Minibinder variants against a UspA domain-containing protein

Target, a UspA domain-containing protein from Alphaproteobacteria: MFNKILCAVDGSEHSMRAVEKAAALALKFEGELIFLTVAKAVKMNEGLRRFMEVEHVSGQDAQYVLDSFSQEVLNEAKEIAKKVGVENIKTEVKVGPPARSIVEFADKNKVDAIVMGSRGHGDLESLLLGSVSHKVASLSKVTCVTVR

Starting design, an 89-residue minibinder: QSFFEITAEKLQKALDEVEKQSDKKDVVKKAKKELKKAVKAKDDKEFDKEAKNLRKAVRKASEKNKLPDDVRKKLIKLQLGLLIQILQQ

The two are predicted to dock like this:
């Protein structure tokens, strides 16, 4: 049964279609729905470092901006899920390598299914599976649903 | 709609608003041109150059138009968001 469903989202078109499917499953099986977005750790680039230095931007300012992006992704996912009819929605943000973070979160929270888009931001259209979804399917011990 | 496009649109709209109220429209138009170049940066060298050019152009637009501190700080935060989004692609 789909009692606890994790839907990984990155804001891409494929991930937002995955949101709709995850919500449908949660509604059908009366399961808990968790949306997870994983922000990649940003490697400090010289251009970004210089910008922050010259404009006197703190690490706290950068973190606030990063948090805002994550919240926009999660808010869009919640809006879609609410339109489907799901009311019990949890959201979570992690920072780190996307595939590992998804799998670790699913294990820690005893998720019984992972739903995600088949491709995300930056993946080639010619691929059937993007790098993150391929890794998650490889590493996960629970059901993975990839949504095209 | 990607977050990258949303951030670029927010900065574009903020610059458009500055331009509407500005006597110094040419410096604002220059900043909008640099925004488009930054969005198209292909590698780290190009990113470093275009980030610098955008920062200088927005600063010049802010100074020449004597923008209030809250508007100036908003433009800085929007640039920060854009740069972070580009680097996360």
């Amino acid at each position: 049964m789909f009692n606890k469903i994790l839907c990984a989202v990155d804001g891409s078109e494929h991930s937002m279609r995955a949101v709709e499917k995850a919500a449908a499953l949660a509604l059908k099986f009366e399961g808990e729905l968790i949306f997870l977005t994983v922000a990649k750790a940003v490697k400090m680039n010289e251009g970004l470092r210089r910008f922050m230095e010259v404009e006197h931007v703190s690490g706290q300012d950068a973190q606030y901006v990063l948090d805002s992006f994550s919240q926009e992704v999660l808010n869009e996912a919640k809006e879609i899920a609410k339109k489907v009819g799901v009311e019990n929605i949890k959201t979570e943000v992690k920072v780190g390598p996307p595939a590992r973070s998804i799998v670790e979160f699913a294990d820690k929270n005893k998720v019984d299914a992972i739903v995600m888009g088949s491709r995300g931001h930056g993946d080639l259209e010619s691929l059937l599976l993007g790098s993150v979804s391929h890794k998650v399917a490889s590493l996960s011990k629970v059901t993975c649903v990839t949504v095209r | 709609q990607s977050f990258f496009e949303i951030t670029a649109e927010k900065l574009q709209k903020a610059l458009d608003e500055v331009e509407k109220q500005s006597d110094k429209k040419d410096v604002v138009k220059k900043a909008k041109k640099e925004l488009k170049k930054a969005v198209k940066a292909k590698d780290d060298k190009e990113f470093d150059k275009e980030a610098k050019n955008l920062r200088k152009a927005v600063r010049k637009a802010s100074e020449k138009n004597k923008l209030p501190d809250d508007v100036r700080k908003k433009l800085i935060k929007l640039q920060l968001g854009l740069l972070i989004q580009i680097l996360q692609q």

All structures and outcomes described here came from computation, and none was measured in an experiment.

The site was a largely hydrophobic surface formed by target L48, F51, A62, V65, L66 and F69, bordered by the acidic E55 and E72 and by a loop carrying V42 and N45. Binder helix 4 lay across it, presenting I76, L80, L83, I84 and L87. From binder helix 3, R55 rested against the target and R59 formed a salt bridge with target E55, while K10 of binder helix 1 paired with target E72. Each candidate was made from the best design so far, called the parent, and compared with it. All edits were to the binder.

F47Y/R55K scored far below the starting design. In helix 3 of the parent, F47 lay against target N45 and G47, and R55 against target F51, V54 and E55. The candidate could not be placed reliably on the target, so its contacts could not be read. Both edits were chemically conservative, and the damage could not be assigned to either one.

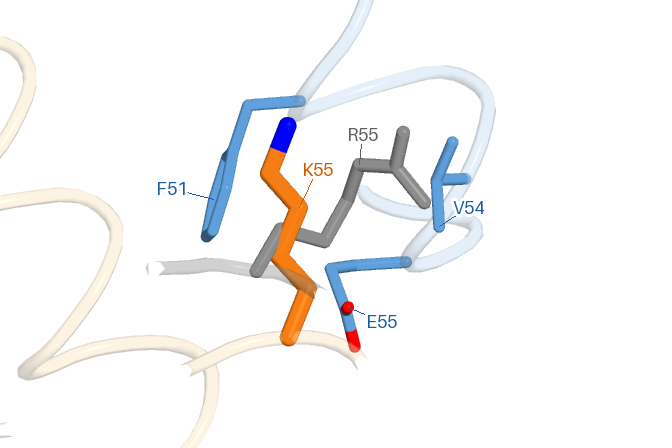
R55K beside target F51, V54 and E55, with the old side chain in gray, the new one in orange and target residues in blue. Throughout, dashed lines are the polar contacts of just the one model drawn; a bond that most other predictions lack is treated as absent in the text.

Q79M was predicted to be neutral. Glutamine and methionine both leaned on target F51 from helix 4, and binder L87 lost its contact with target V42. The more hydrophobic side chain found no additional partner, which may be why it added nothing.

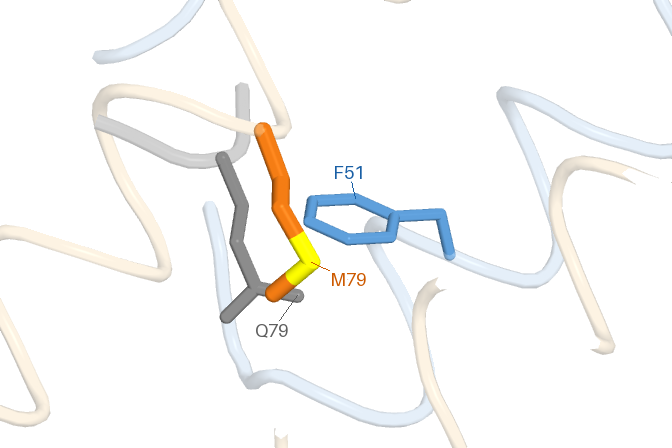
Q79M next to target F51.

L87V/Q88K scored about level with the parent, which was retained. Near the end of helix 4, L87 had touched target V42, N45 and L48, and Q88 had touched target V42, but neither replacement held a lasting contact. The binder shifted, its F3 reaching target F69, its F47 leaving target N45 and G47, and its D48 losing a hydrogen bond to target N45. The lost contacts may have been worth little, or the new placement may have compensated.

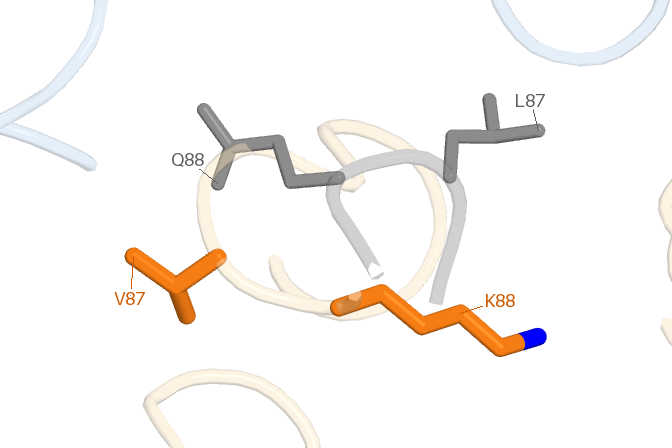
L87V/Q88K with the old binder laid onto the new pose and no target residue near enough to draw.

L87Q was predicted to improve binding and became the parent. Where leucine had only rested against the target, glutamine touched target V42 and K43 and formed a hydrogen bond to the K43 backbone. Binder Q88 gained target L66, and the backbone of binder Q89 gained a hydrogen bond to target K40, although binder F47 and D48 lost the same contacts as in the previous candidate. Loops often expose unpaired backbone groups, so an amide plausibly suited this edge of the site better than a hydrocarbon.

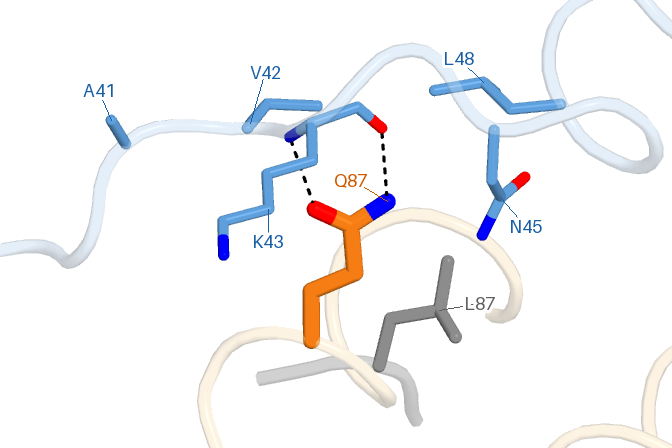
L87Q among target A41, V42, K43, N45 and L48.

Q1M/Q87R was a poorer predicted binder. Arginine gave up the hydrogen bond to target K43 and only grazed target N45. At the previously free N-terminus, methionine brushed target G11, S12, E13 and H121. Elsewhere, binder K52 came close to the like charge of target R50, and binder Q88 left target L66. Loss of the glutamine was a likely cause, though the two edits were not separated.

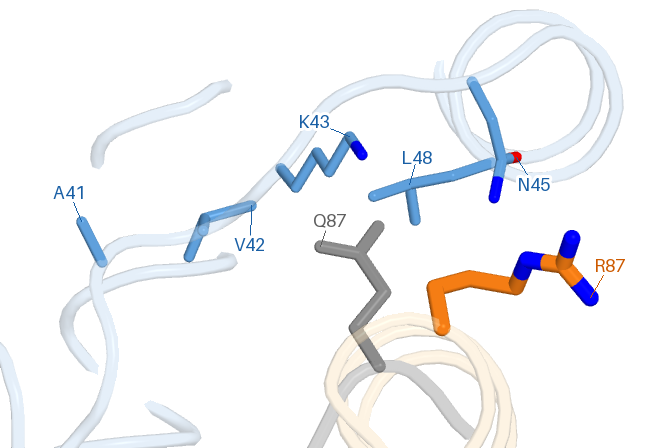
Q87R with target A41, V42, K43, N45 and L48.

Q87M was predicted to be strongly deleterious. Methionine lay against target N45 in place of V42 and K43, and the binder moved on the site. The hydrogen bond to target K43 disappeared, as did those from binder Q89 to target K40 and from binder R59 to the backbone of target V54. Because methionine resembles glutamine in size, this single edit suggested that the amide was what mattered.

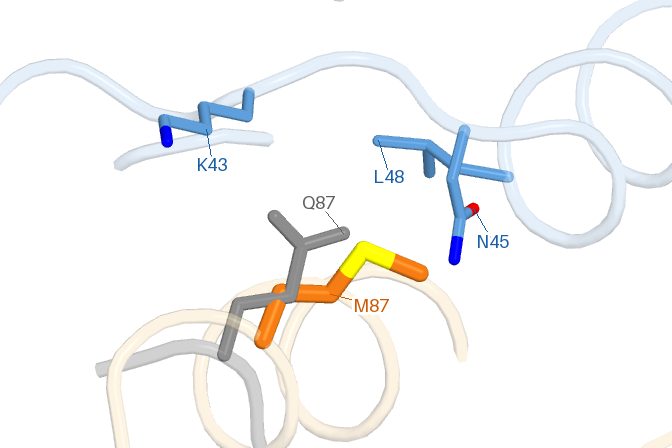
Q87M near target K43, N45 and L48, with the old binder laid onto the new pose.

S2D/Q85N scored below the parent. Binder position 2 skimmed target H121 as either serine or aspartate. On helix 4, Q85 had rested on target F69, whereas asparagine, one methylene shorter, kept no stable contact. Binder Q88 again left target L66, and binder K52 approached target R50. Reduced reach at position 85 offered a reasonable explanation, but the new charge at position 2 could also have contributed.

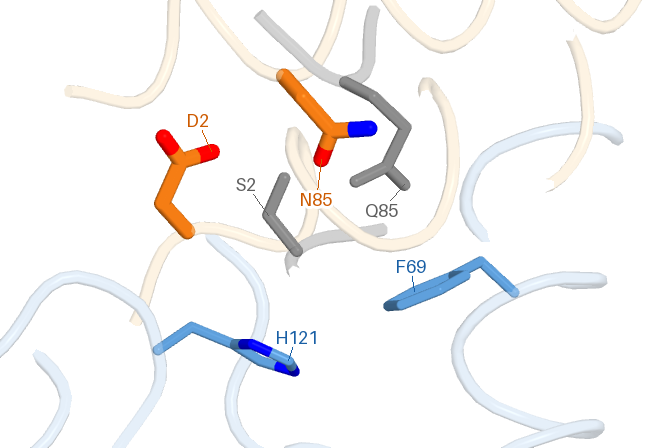
Q85N and S2D with target F69 and H121.

T7W/L83F was predicted to impair binding. On helix 1, tryptophan covered target V65 and F69, where threonine had hardly reached F69. On helix 4, phenylalanine kept the leucine's contacts with target L48 and F51 and added G47. However, binder R59 lost its hydrogen bond to target V54, binder Q87 left target V42, and binder Q88 left target L66. The larger rings may have made their own contacts at the expense of the surrounding fit.

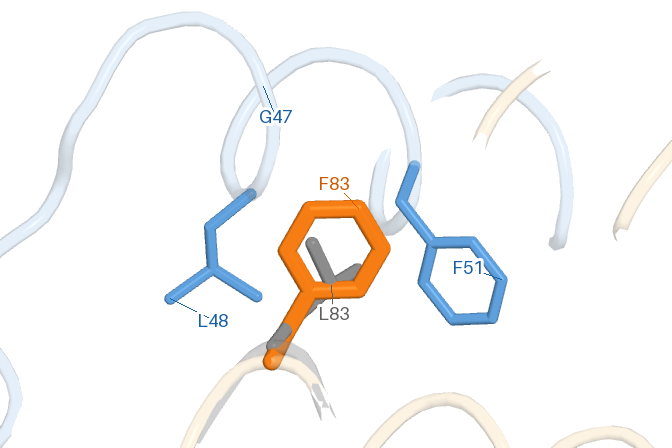
L83F against target G47, L48 and F51.

T7V/G81A was predicted to be harmless but no help, and was not carried forward. Both new side chains settled against target F69, which the old residues had only brushed. Binder L80 gained target D61, while binder Q87 lost target V42. There appeared to be room for small nonpolar groups here, but little reward for adding them.

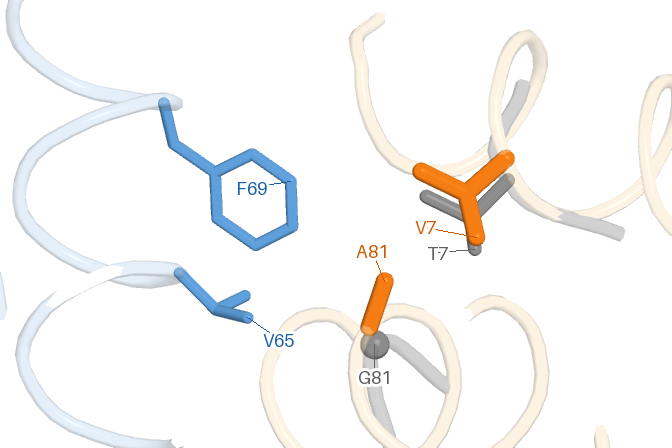
G81A and T7V near target V65 and F69.

R55K/Q87E scored far below the parent. No dependable complex emerged to compare with the contacts of binder R55 on target F51, V54 and E55, or of binder Q87 on target V42 and K43. Charged glutamate cannot donate a hydrogen bond as glutamine can, and lysine lacks the flat guanidinium group of arginine. R55K had now featured in two large losses, which cast suspicion on it without isolating it.

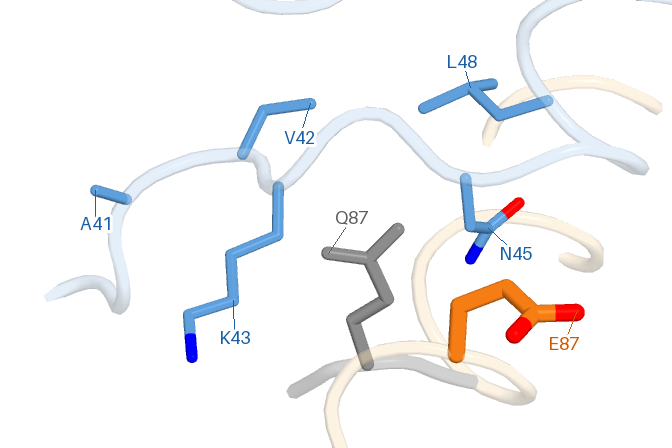
Q87E beside target A41, V42, K43, N45 and L48.

Q1Y/I84Y was a much poorer predicted binder. In the parent, Q1 had no regular partner, while I84 on helix 4 sat among target A62, V65 and L66. The candidate's position on the target was too uncertain to interpret. A long ring with a polar tip probably fitted badly where the compact isoleucine had been, although an effect of Q1Y could not be excluded.

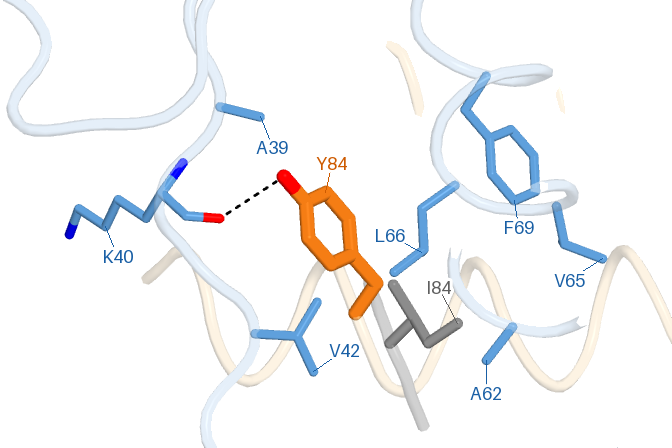
I84Y amid target residues including V42, A62, V65, L66 and F69.

Q1Y/L80Y was predicted to be very harmful. Binder L80, one helical turn from I84, had nestled among target F51, V57, A62 and V65, and again the candidate had no trustworthy binding mode. Crowding at the hydrophobic centre would account for both tyrosine candidates, with the caveat that they shared Q1Y.

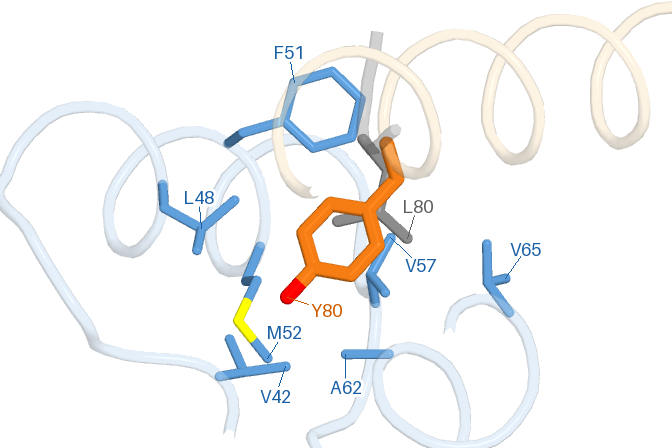
L80Y amid target residues including F51, M52, V57, A62 and V65.

F3P/K77L scored above the parent, and both edits were carried forward. On helix 1, F3 had lain against target G11 and V73, whereas proline met target H121. On helix 4, K77 had only skimmed target Y64 and V65, whereas leucine sat against target D61 and V65. Salt bridges appeared from binder R55 to target E55 and from binder K73 to target D61, and binder I84 exchanged target A62 and V65 for V42. Leucine plausibly extended the hydrophobic face of its helix, and proline is often tolerated near the start of a helix, but their separate contributions were unknown.

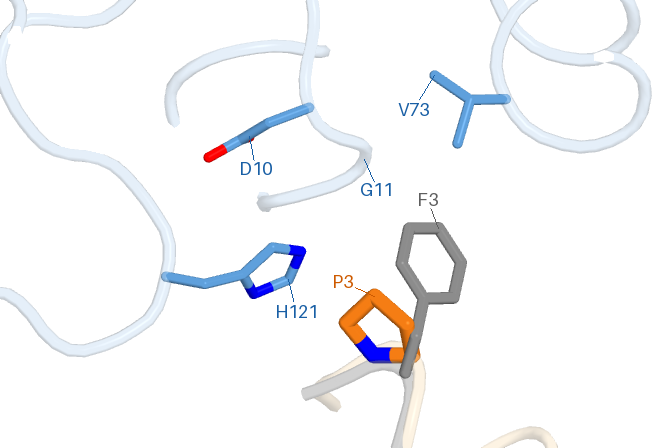
F3P with target D10, G11, V73 and H121.

I6K/Q85F was predicted to be beneficial and became the parent in turn. Glutamine at binder position 85 had touched only target F69, while phenylalanine spanned target V65, L66 and F69. On helix 1, I6 had made no consistent contact, and lysine came only lightly against target G11, F69 and E76. Binder P3 gained target F69, and binder I84 left that residue and regained target A62. An aromatic ring on a hydrophobic patch seemed the likelier source of the gain, though a positive charge near target E76 might also have helped.

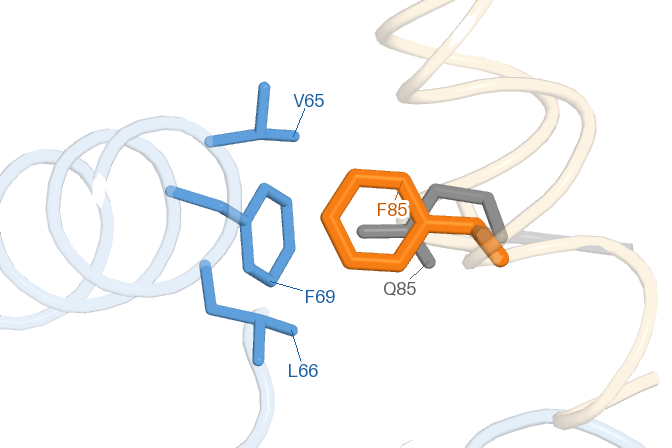
Q85F against target V65, L66 and F69.

P3A/K73R scored much the same as the parent and did not replace it. Alanine kept the proline's contact with target F69 but not with H121, and arginine preserved the lysine's salt bridge to target D61. Binder L80 traded target M52 for V57. Either positive side chain appeared to serve at binder position 73.

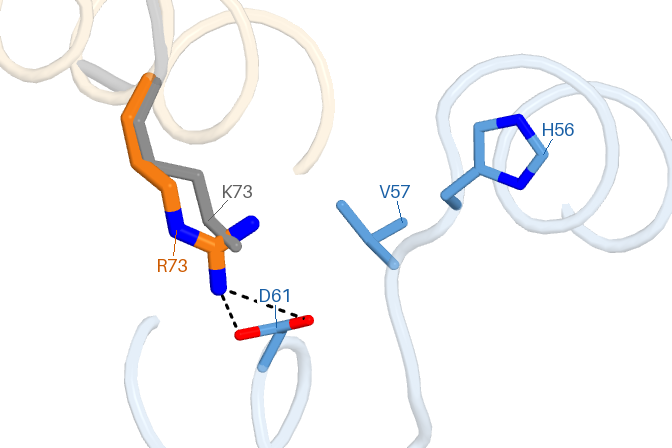
K73R near target H56, V57 and D61.

P3V/L77I was predicted to be deleterious. Valine, like alanine, held target F69 and lost H121. Binder L77 had reached target D61, Y64 and V65, but isoleucine touched only D61, and the salt bridge between binder R55 and target E55 disappeared. Since losing the H121 contact had been tolerated before, the likelier cause was isoleucine, which branches closer to the backbone than leucine does. Neither edit was tested alone.

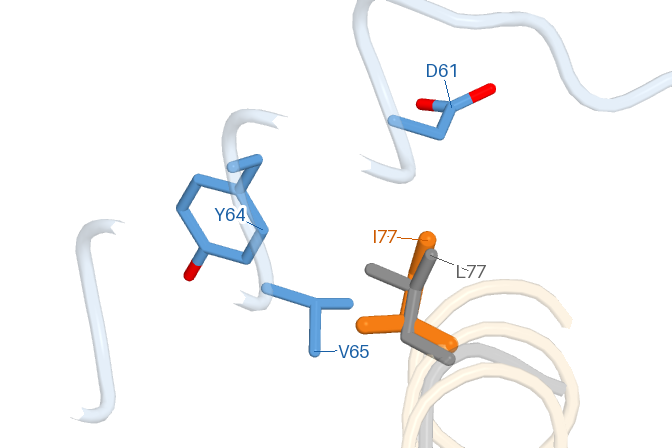
L77I beside target D61, Y64 and V65.

The best design overall was F3P/I6K/K77L/Q85F/L87Q, which scored far above the start and had a confidently modelled interface. Its sequence was: QSPFEKTAEKLQKALDEVEKQSDKKDVVKKAKKELKKAVKAKDDKEFDKEAKNLRKAVRKASEKNKLPDDVRKKLILLQLGLLIFIQQQ

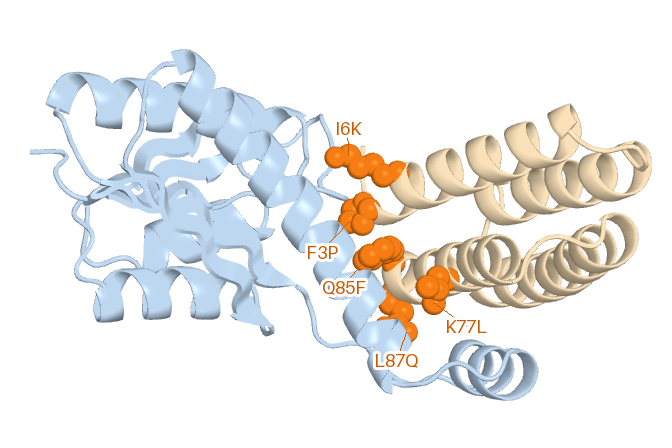
The whole final complex, with the target in pale blue, the binder in pale orange and side chains that differ from the start as orange spheres.

Taken together, the predictions favored a binder whose helix 4 laid a well-fitted hydrophobic face across the site. Binder I76 and L83 flanked target F51, the aliphatic L80 and I84 occupied the centre around target A62 and V65, leucine at 77 reached target Y64 and V65, and phenylalanine at 85 covered target V65, L66 and F69. At the rim they favored polar partners. Glutamine at binder position 87, bonded to the backbone of target K43, was the one gain traced to a single edit. Positive side chains at binder positions 55 and 59 met target E55, while those at 10 and 73 met target E72 and D61.

The predictions disfavored replacing that glutamine, most clearly with methionine. On the less direct evidence of paired edits, they also argued against tyrosine at binder position 80 or 84, large rings at 7 and 83 together, lysine in place of R55, and side chains of shorter reach at 77 and 85.